# Designing a nanobody against the S-Ena type endospore appendage

The target is the S-Ena type endospore appendage from Bacillales, possibly a single domain of it.

Target sequence: MGCSKGCNNACCPTPEIFQEKICGNFNGGTAGIELMVWQAVPGDYFEGTFEIFNSASSSGSVTGDITAEMGETVVGPVPQGNSVANSVLEPSDFTISAPPNTSGKFCITLYKRVMP

Starting nanobody, numbered sequentially along the chain: QVQLVESGGGLVQAGGSLRLSCAASGRTIRDFTIGWFRQAPGKEREIVGAIFGRGGYTYYADSVRGRVTISRDYAQNTVYLQMNSLKPEDTAVYYCAAQEIQRLYDIEEGFNYGYWGQGTQVTVSS

A model of the two together, with the target as the first chain:
Amino acid sequence: MGCSKGCNNACCPTPEIFQEKICGNFNGGTAGIELMVWQAVPGDYFEGTFEIFNSASSSGSVTGDITAEMGETVVGPVPQGNSVANSVLEPSDFTISAPPNTSGKFCITLYKRVMP
Amino acid sequence: QVQLVESGGGLVQAGGSLRLSCAASGRTIRDFTIGWFRQAPGKEREIVGAIFGRGGYTYYADSVRGRVTISRDYAQNTVYLQMNSLKPEDTAVYYCAAQEIQRLYDIEEGFNYGYWGQGTQVTVSS
Repeated sequence: MGCSKGCNNACCPTPEIFQEKICGNFNGGTAGIELMVWQAVPGDYFEGTFEIFNSASSSGSVTGDITAEMGETVVGPVPQGNSVANSVLEPSDFTISAPPNTSGKFCITLYKRVMP
Repeated sequence: QVQLVESGGGLVQAGGSLRLSCAASGRTIRDFTIGWFRQAPGKEREIVGAIFGRGGYTYYADSVRGRVTISRDYAQNTVYLQMNSLKPEDTAVYYCAAQEIQRLYDIEEGFNYGYWGQGTQVTVSS
């Protein structure tokens, strides 16, 4: 006996969507830093939103680089005192490139499917 | 594992220019901060400059600031060091080195670079 009007969880289970949120800080220090702040096995996540918040006290702009199935996507350049976010499909890592005397924070919102 | 091979060294007159290449294989330069170091006879190895693997930031030591430019070509997986207004003091063996961007290490410190090329000689005559 098939399901009518499509499926529900009891007849044709649908995947559950888990959201994960990861936030942290970055600080370029005196020499600058490039830091991969998140990495996953390719395919683990079907979508993500990557935000950079650059402090108003920073000396300049900060960028992020998202590796995804379709290729690389840049977040920014993010001017001091501002925020930029990008959403991509199937992300696998995220890198913050912080020149000297820049600081701020980042937040990553990720989605994956889990079959019940 | 990344392998680095420098090229482009040679003899050049003071005031001249030279471009060194650091060809990487095995892994993409996007995964590394690439540094250029040099070692003159009887001296300790010192940083010349470095470039982020993903961002566009370049660092230059004070001794060469304004005379060198570091750039990269992702398609050829290669980093370049363009040196202008060369002086006899620039005579050294030049090395490229890589450190992975997954690690929280200082861009200036040579001991933080885990992969090194064999070096290329640059000689500046007066």

Every structure and outcome here is computed by a prediction model, and no binding has been measured.

## Step 1: F52Y

Q: The binder's Phe52, in CDR2, rests against target residues Gly32, Ile33, Glu34, Ser97 and Ala98. What happens when F52Y adds a hydroxyl to its ring?

A: The result is a large predicted loss. Tyr52 hydrogen-bonds to the Ile33 backbone but leaves Gly32, Ser97 and Ala98, while the binder's Ile107 and Glu108 lose target Ala31. The site probably cannot take the hydroxyl without shifting the fit. Phe52 stays.

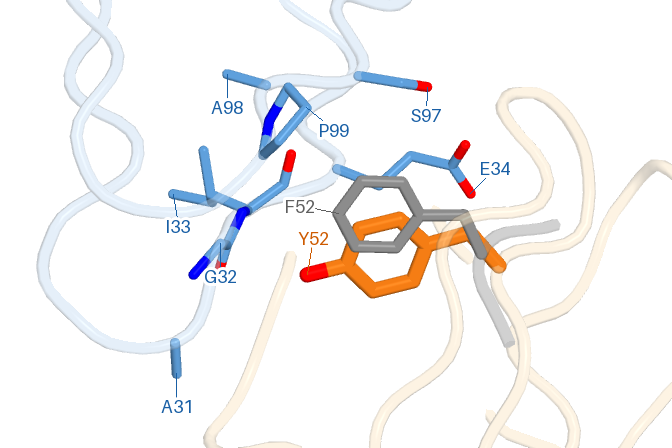
F52Y near target Ile33, Glu34, Ser97 and Ala98, with the old side chain gray, the new one orange and target residues blue. In every panel, a dashed line is a polar contact in that particular model; the text counts only contacts that most of the models share.

## Step 2: R54N

Q: In CDR2, Arg54 forms salt bridges with target Asp65 and Asp93, hydrogen-bonds to Thr67 and Thr95, and meets Glu34 through its backbone. How does the shorter, neutral R54N fare?

A: It is predicted to destabilize the complex greatly, and the model cannot place the binder reliably. Asparagine likely lacks the reach and charge this acidic patch calls for, and it is dropped.

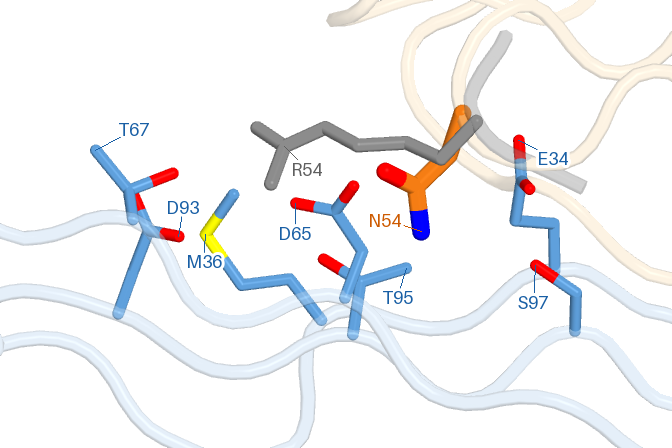
R54N, laid onto the earlier design's pose, near target Glu34, Asp65, Asp93 and Thr95.

## Step 3: F52I

Q: Phe52 covers target Gly32 to Glu34, along with Ser97 and Ala98. What follows when F52I makes it a branched aliphatic residue?

A: A large predicted loss follows, with no dependable binding position. Hydrophobicity alone seems insufficient here, which suggests that the flat shape of the ring matters. Phenylalanine remains.

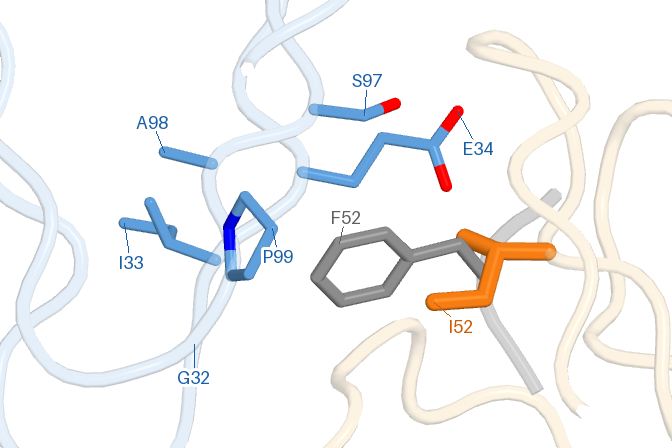
F52I near target Gly32, Ile33, Glu34, Ser97 and Ala98.

## Step 4: I101P

Q: Ile101, in CDR3, touches target Glu34, Met36 and Thr95, and its backbone hydrogen-bonds to that of Met36. What does I101P do?

A: The prediction is essentially unchanged, although Pro101 makes no consistent contact with the target. Proline might compensate by stiffening the loop, but the contacts do not explain the result. The best design so far keeps Ile101.

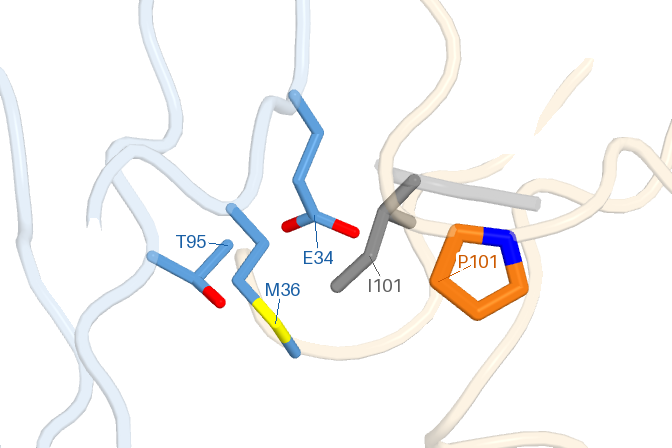
I101P near target Glu34, Met36 and Thr95.

## Step 5: Y57R

Q: The CDR2 residue Tyr57 lies against Pro99 and Pro100 in a target loop. What is the effect of the positively charged Y57R?

A: The replacement is predicted to destabilize the complex severely, leaving the binder's placement uncertain. Aromatic rings stack well against prolines, and a flexible, charged chain is probably a poor substitute. Tyr57 is retained.

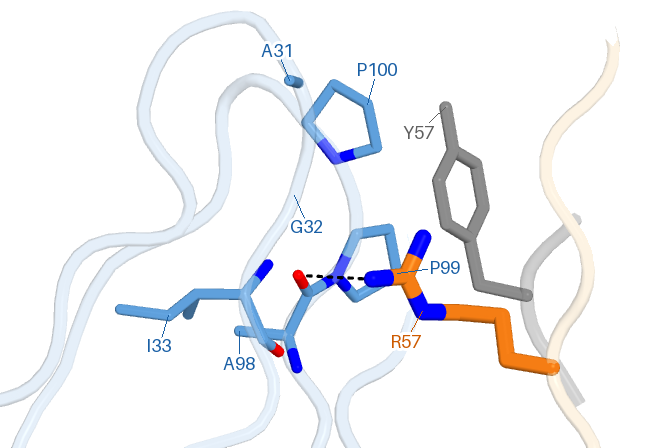
Y57R near target Ala31, Pro99 and Pro100.

## Step 6: E108R

Q: Glu108, in CDR3, touches target Ala31. What happens when E108R reverses its charge?

A: This is a predicted gain, and it becomes the best design so far. Arg108 keeps the Ala31 contact and adds a hydrogen bond to target Thr30. The long hydrogen-bond donor appears to suit this loop, and swapping a negative charge for a positive one may also help near an acidic target surface.

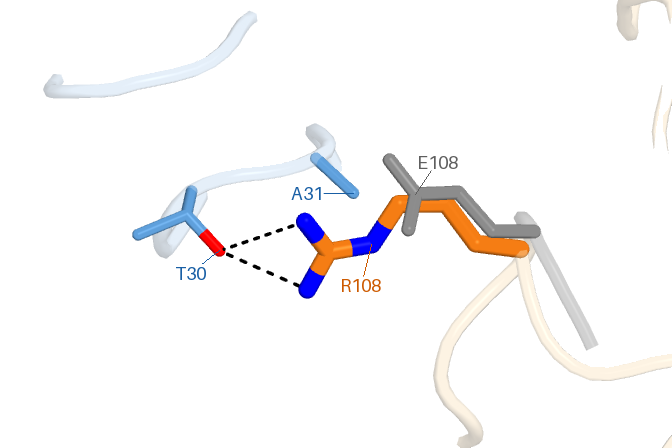
E108R near target Thr30 and Ala31.

## Step 7: R54Y

Q: With Arg108 in place, the binder's Arg54 still pairs with target Asp65 and Asp93 and hydrogen-bonds to Thr67. How does the aromatic R54Y compare?

A: It brings a large predicted loss and is set aside. Tyr54 touches Glu34, Asp65 and Thr95, but the salt bridges and the Thr67 bond are gone. The binder's Arg30 also loses its salt bridge to Asp65, and Ile101 loses Thr95 and its backbone bond to Met36. A bulky neutral ring seems both to miss the charges and to disturb the surrounding fit.

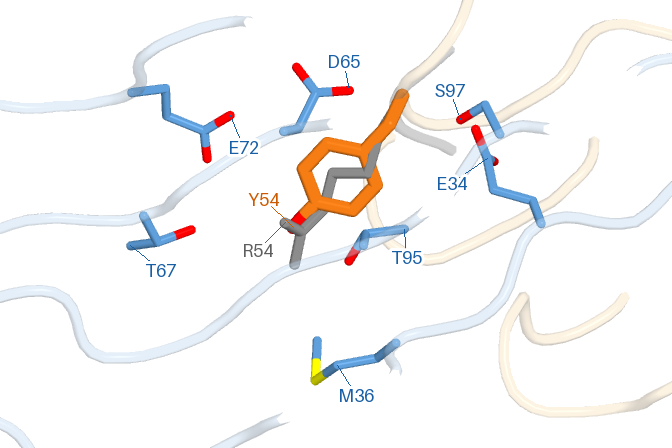
R54Y near target Glu34, Met36, Asp65, Thr67 and Thr95.

## Step 8: Y57S

Q: The ring of Tyr57 meets target Pro99 and Pro100. What comes of shrinking it with Y57S?

A: The complex is predicted to be much less stable, so tyrosine stays. Ser57 only grazes Pro99. Within the same binder loop, Phe52 loses target Ser97 and Ala98, and Arg54 loses its bond to Thr67. The ring may therefore help seat all of CDR2.

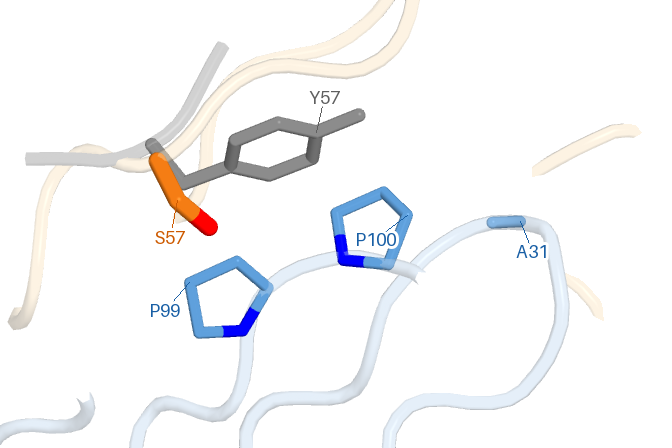
Y57S near target Ala31, Pro99 and Pro100.

## Step 9: Y57W

Q: What if Y57W instead offers those same target prolines a larger ring than that of Tyr57?

A: That is a predicted loss, though milder than with serine or arginine. Trp57 still lies against both prolines, but the binder's Phe52 loses target Ala98. An aromatic face seems to suit the site, while the extra bulk may nudge its neighbor. Tyr57 is kept.

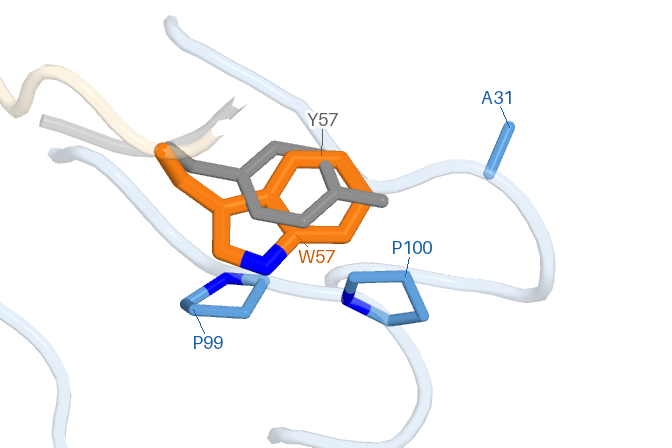
Y57W near target Ala31, Pro99 and Pro100.

## Step 10: R108Y

Q: The binder's Arg108 hydrogen-bonds to target Thr30 and touches Ala31. Where does R108Y leave the design?

A: It leaves a large predicted loss, and Arg108 stays. Tyr108 touches Ala31 but makes no bond to Thr30, just like the original glutamate. That pattern points to arginine's hydrogen bond, its charge or both as the useful feature.

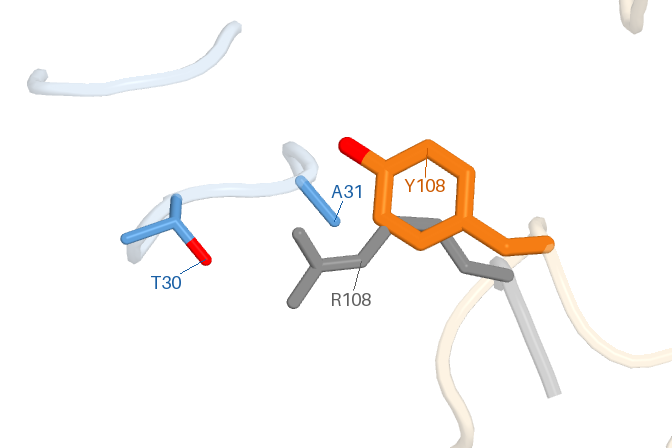
R108Y near target Thr30 and Ala31.

## Step 11: G55N

Q: Gly55, in CDR2, uses its backbone to hydrogen-bond to target Glu34 and Ser97. What happens when G55N gives it a side chain?

A: The replacement is predicted to destabilize the complex and is not adopted. Asn55 keeps the Glu34 bond and gains one to Thr63, but now merely touches Ser97. The binder's Phe52 loses Ser97 and Ala98, and Arg54 loses Thr67. Accommodating a side chain this large probably shifts the loop.

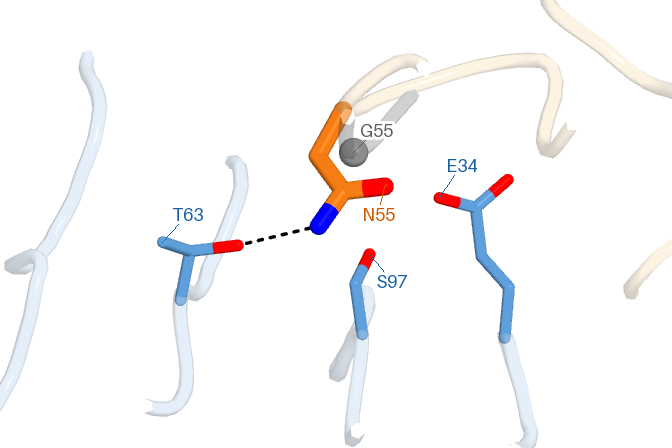
G55N near target Glu34, Thr63 and Ser97.

## Step 12: I101S

Q: Ile101 lies against target Glu34, Met36 and Thr95. How does the small, polar I101S perform?

A: The outcome is a predicted loss, so isoleucine remains. Ser101 keeps the backbone bond to Met36 and hydrogen-bonds to Glu34, but gives up the nonpolar contacts. Since proline does without those contacts at no evident cost, they cannot be the whole explanation. Serine may leave the loop more flexible than either isoleucine or proline does.

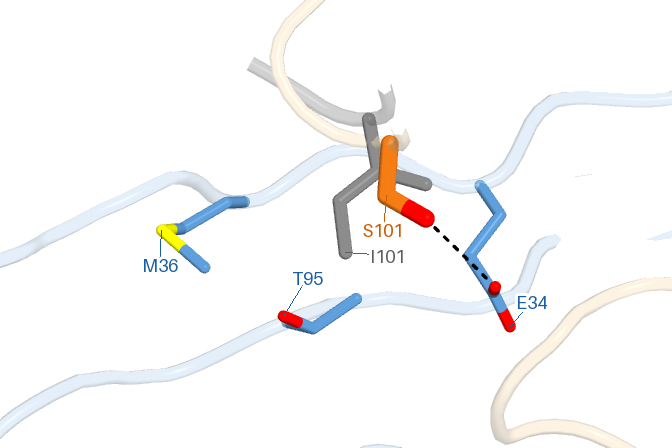
I101S near target Glu34, Met36 and Thr95.

## Step 13: L104A

Q: In CDR3, Leu104 contacts target Ile33 and Leu35. What does trimming it with L104A do?

A: It is predicted to stabilize the complex and joins Arg108 in the best design so far. Ala104 keeps Ile33 and lets go of Leu35, while the binder's Tyr57 gains a hydrogen bond to the backbone of target Ala31. The smaller side chain may let the binder settle into a better position.

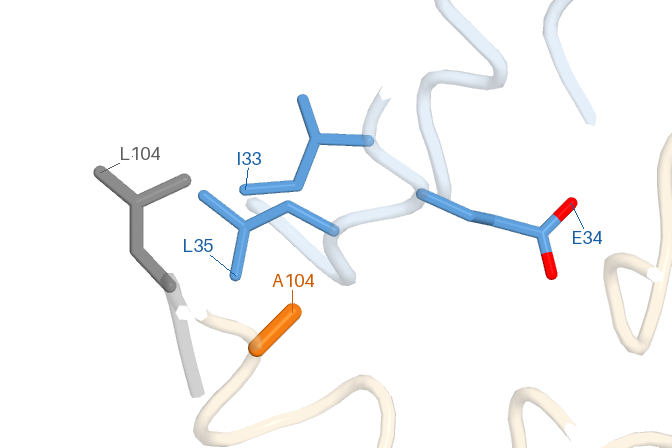
L104A near target Ile33, Glu34 and Leu35.

## Step 14: G55S

Q: The backbone of the binder's Gly55 still bonds to target Glu34 and Ser97. What is the effect of the small side chain added by G55S?

A: There is little predicted change, and Gly55 stays. Ser55 hydrogen-bonds to Glu34 and Ser97, and the binder's Ala104 picks up Leu35. However, Phe52 loses Ser97 and Ala98, and Tyr57 loses its Ala31 bond. These changes seem to cancel, with serine fitting more easily than the larger asparagine.

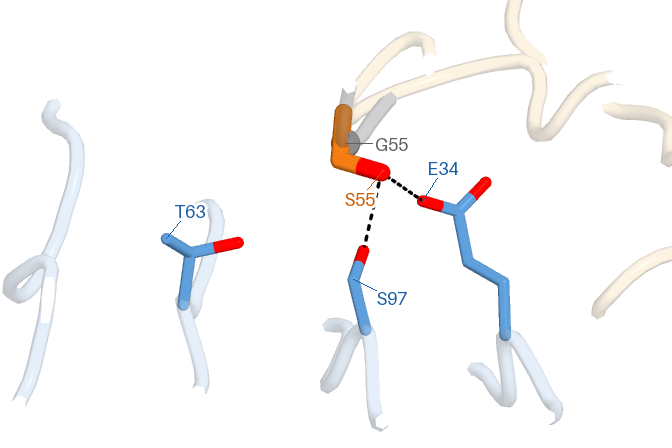
G55S near target Glu34, Thr63 and Ser97.

## Step 15: R54L

Q: Besides pairing with target Asp65 and Asp93, Arg54 lies along Glu34 and Thr95. What happens with the nonpolar R54L?

A: A large loss is predicted, and arginine is retained. Leu54 touches Glu34, Asp65 and Thr95, but cannot form salt bridges or the Thr67 bond. The binder's Phe52 also loses Ser97 and Ala98, and Tyr57 its Ala31 bond. As with tyrosine, covering the surface apparently cannot stand in for the charged tip.

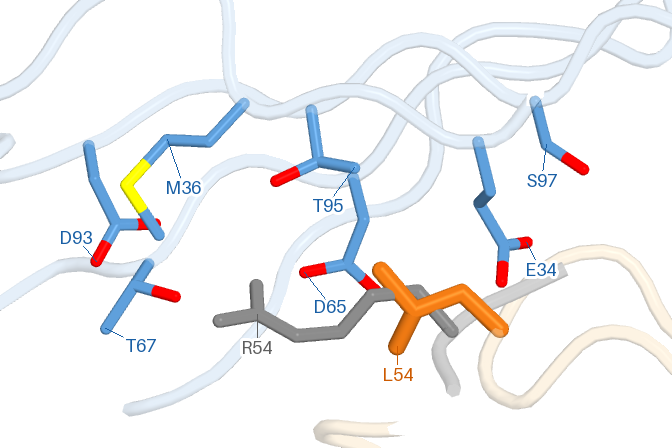
R54L near target Glu34, Asp65, Thr67, Asp93 and Thr95.

## Step 16: Y105F

Q: Tyr105, in CDR3, just brushes target Ile33. What follows when Y105F removes its hydroxyl?

A: The predicted stability hardly moves. Phe105 makes the same faint contact, so the hydroxyl probably contributes little to this interface. The best design so far keeps Tyr105.

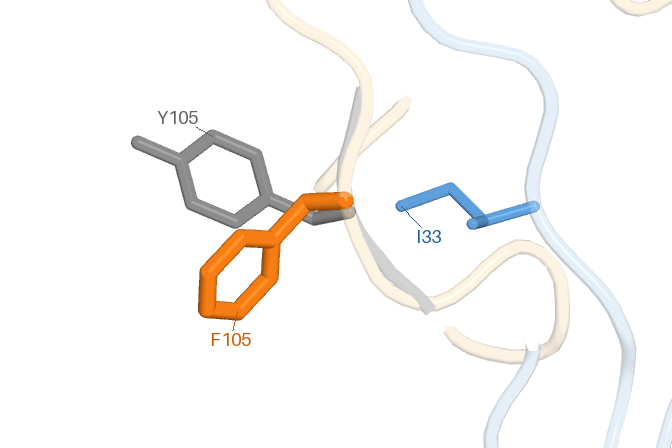
Y105F near target Ile33.

## Step 17: R54N

Q: Arg54 bridges to target Asp65 and Asp93 in a binder that now carries Ala104 and Arg108. How does R54N fare in this setting?

A: Once again it is predicted to destabilize the complex greatly, and it is discarded. This time the model does place Asn54, which touches Glu34 and Asp65 but forms no salt bridge. The binder's Arg30 also loses its Asp65 salt bridge and its close fit against Glu72. The CDR3 replacements evidently cannot make up for the missing arginine.

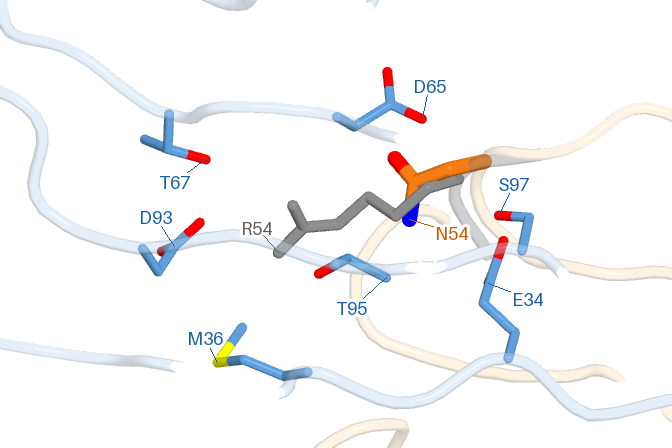
R54N near target Glu34, Asp65, Thr67, Asp93 and Thr95.

## Step 18: F52K

Q: Phe52 still spans target Gly32 to Glu34, Ser97 and Ala98. What happens when F52K puts a positive charge there?

A: The predicted loss is large, and no reliable arrangement of the complex emerges. Although acidic Glu34 is close, a flexible lysine probably cannot fill the space of the ring, and burying its charge would be costly. Phe52 stays.

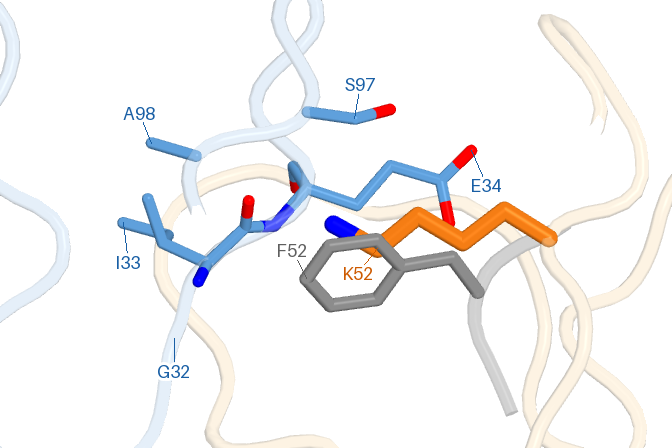
F52K near target Gly32, Ile33, Glu34, Ser97 and Ala98.

## The resulting design

The best design overall is L104A + E108R, a large predicted gain over the start, with a confidently modelled interface.

Final sequence: QVQLVESGGGLVQAGGSLRLSCAASGRTIRDFTIGWFRQAPGKEREIVGAIFGRGGYTYYADSVRGRVTISRDYAQNTVYLQMNSLKPEDTAVYYCAAQEIQRAYDIREGFNYGYWGQGTQVTVSS

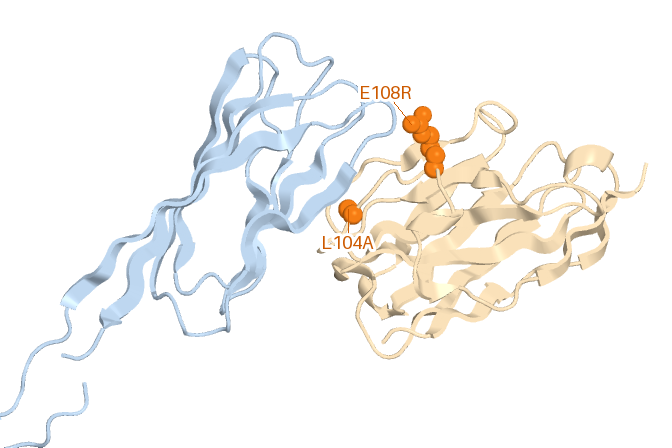
The whole final complex, with the target pale blue, the binder pale orange and the side chains changed by L104A + E108R as orange spheres.

## What this target wants

The predictions favor a binder anchored by CDR2. Position 54 calls for arginine, long and positive, to reach target Asp65 and Asp93. Position 52 calls for phenylalanine over Gly32 to Glu34, Ser97 and Ala98, and position 57 for tyrosine beside the target's proline loop. Position 55 does best small, as glycine or serine, with its backbone bonded to Glu34. In CDR1, Arg30 adds modelled salt bridges to Asp65 and Glu72, though it is never varied.

In CDR3, the predictions favor arginine at 108, reaching target Thr30, and alanine over leucine at 104, beside Ile33. Position 101 accepts isoleucine or proline, and 105 tyrosine or phenylalanine.

They weigh against neutral residues at 54, a hydroxyl, branched chain or charge at 52, loss or enlargement of the ring at 57, asparagine at 55, serine at 101 and tyrosine at 108. A new hydrogen bond is not enough by itself, since Tyr52, Asn55 and Ser101 each add one and still bring a predicted loss.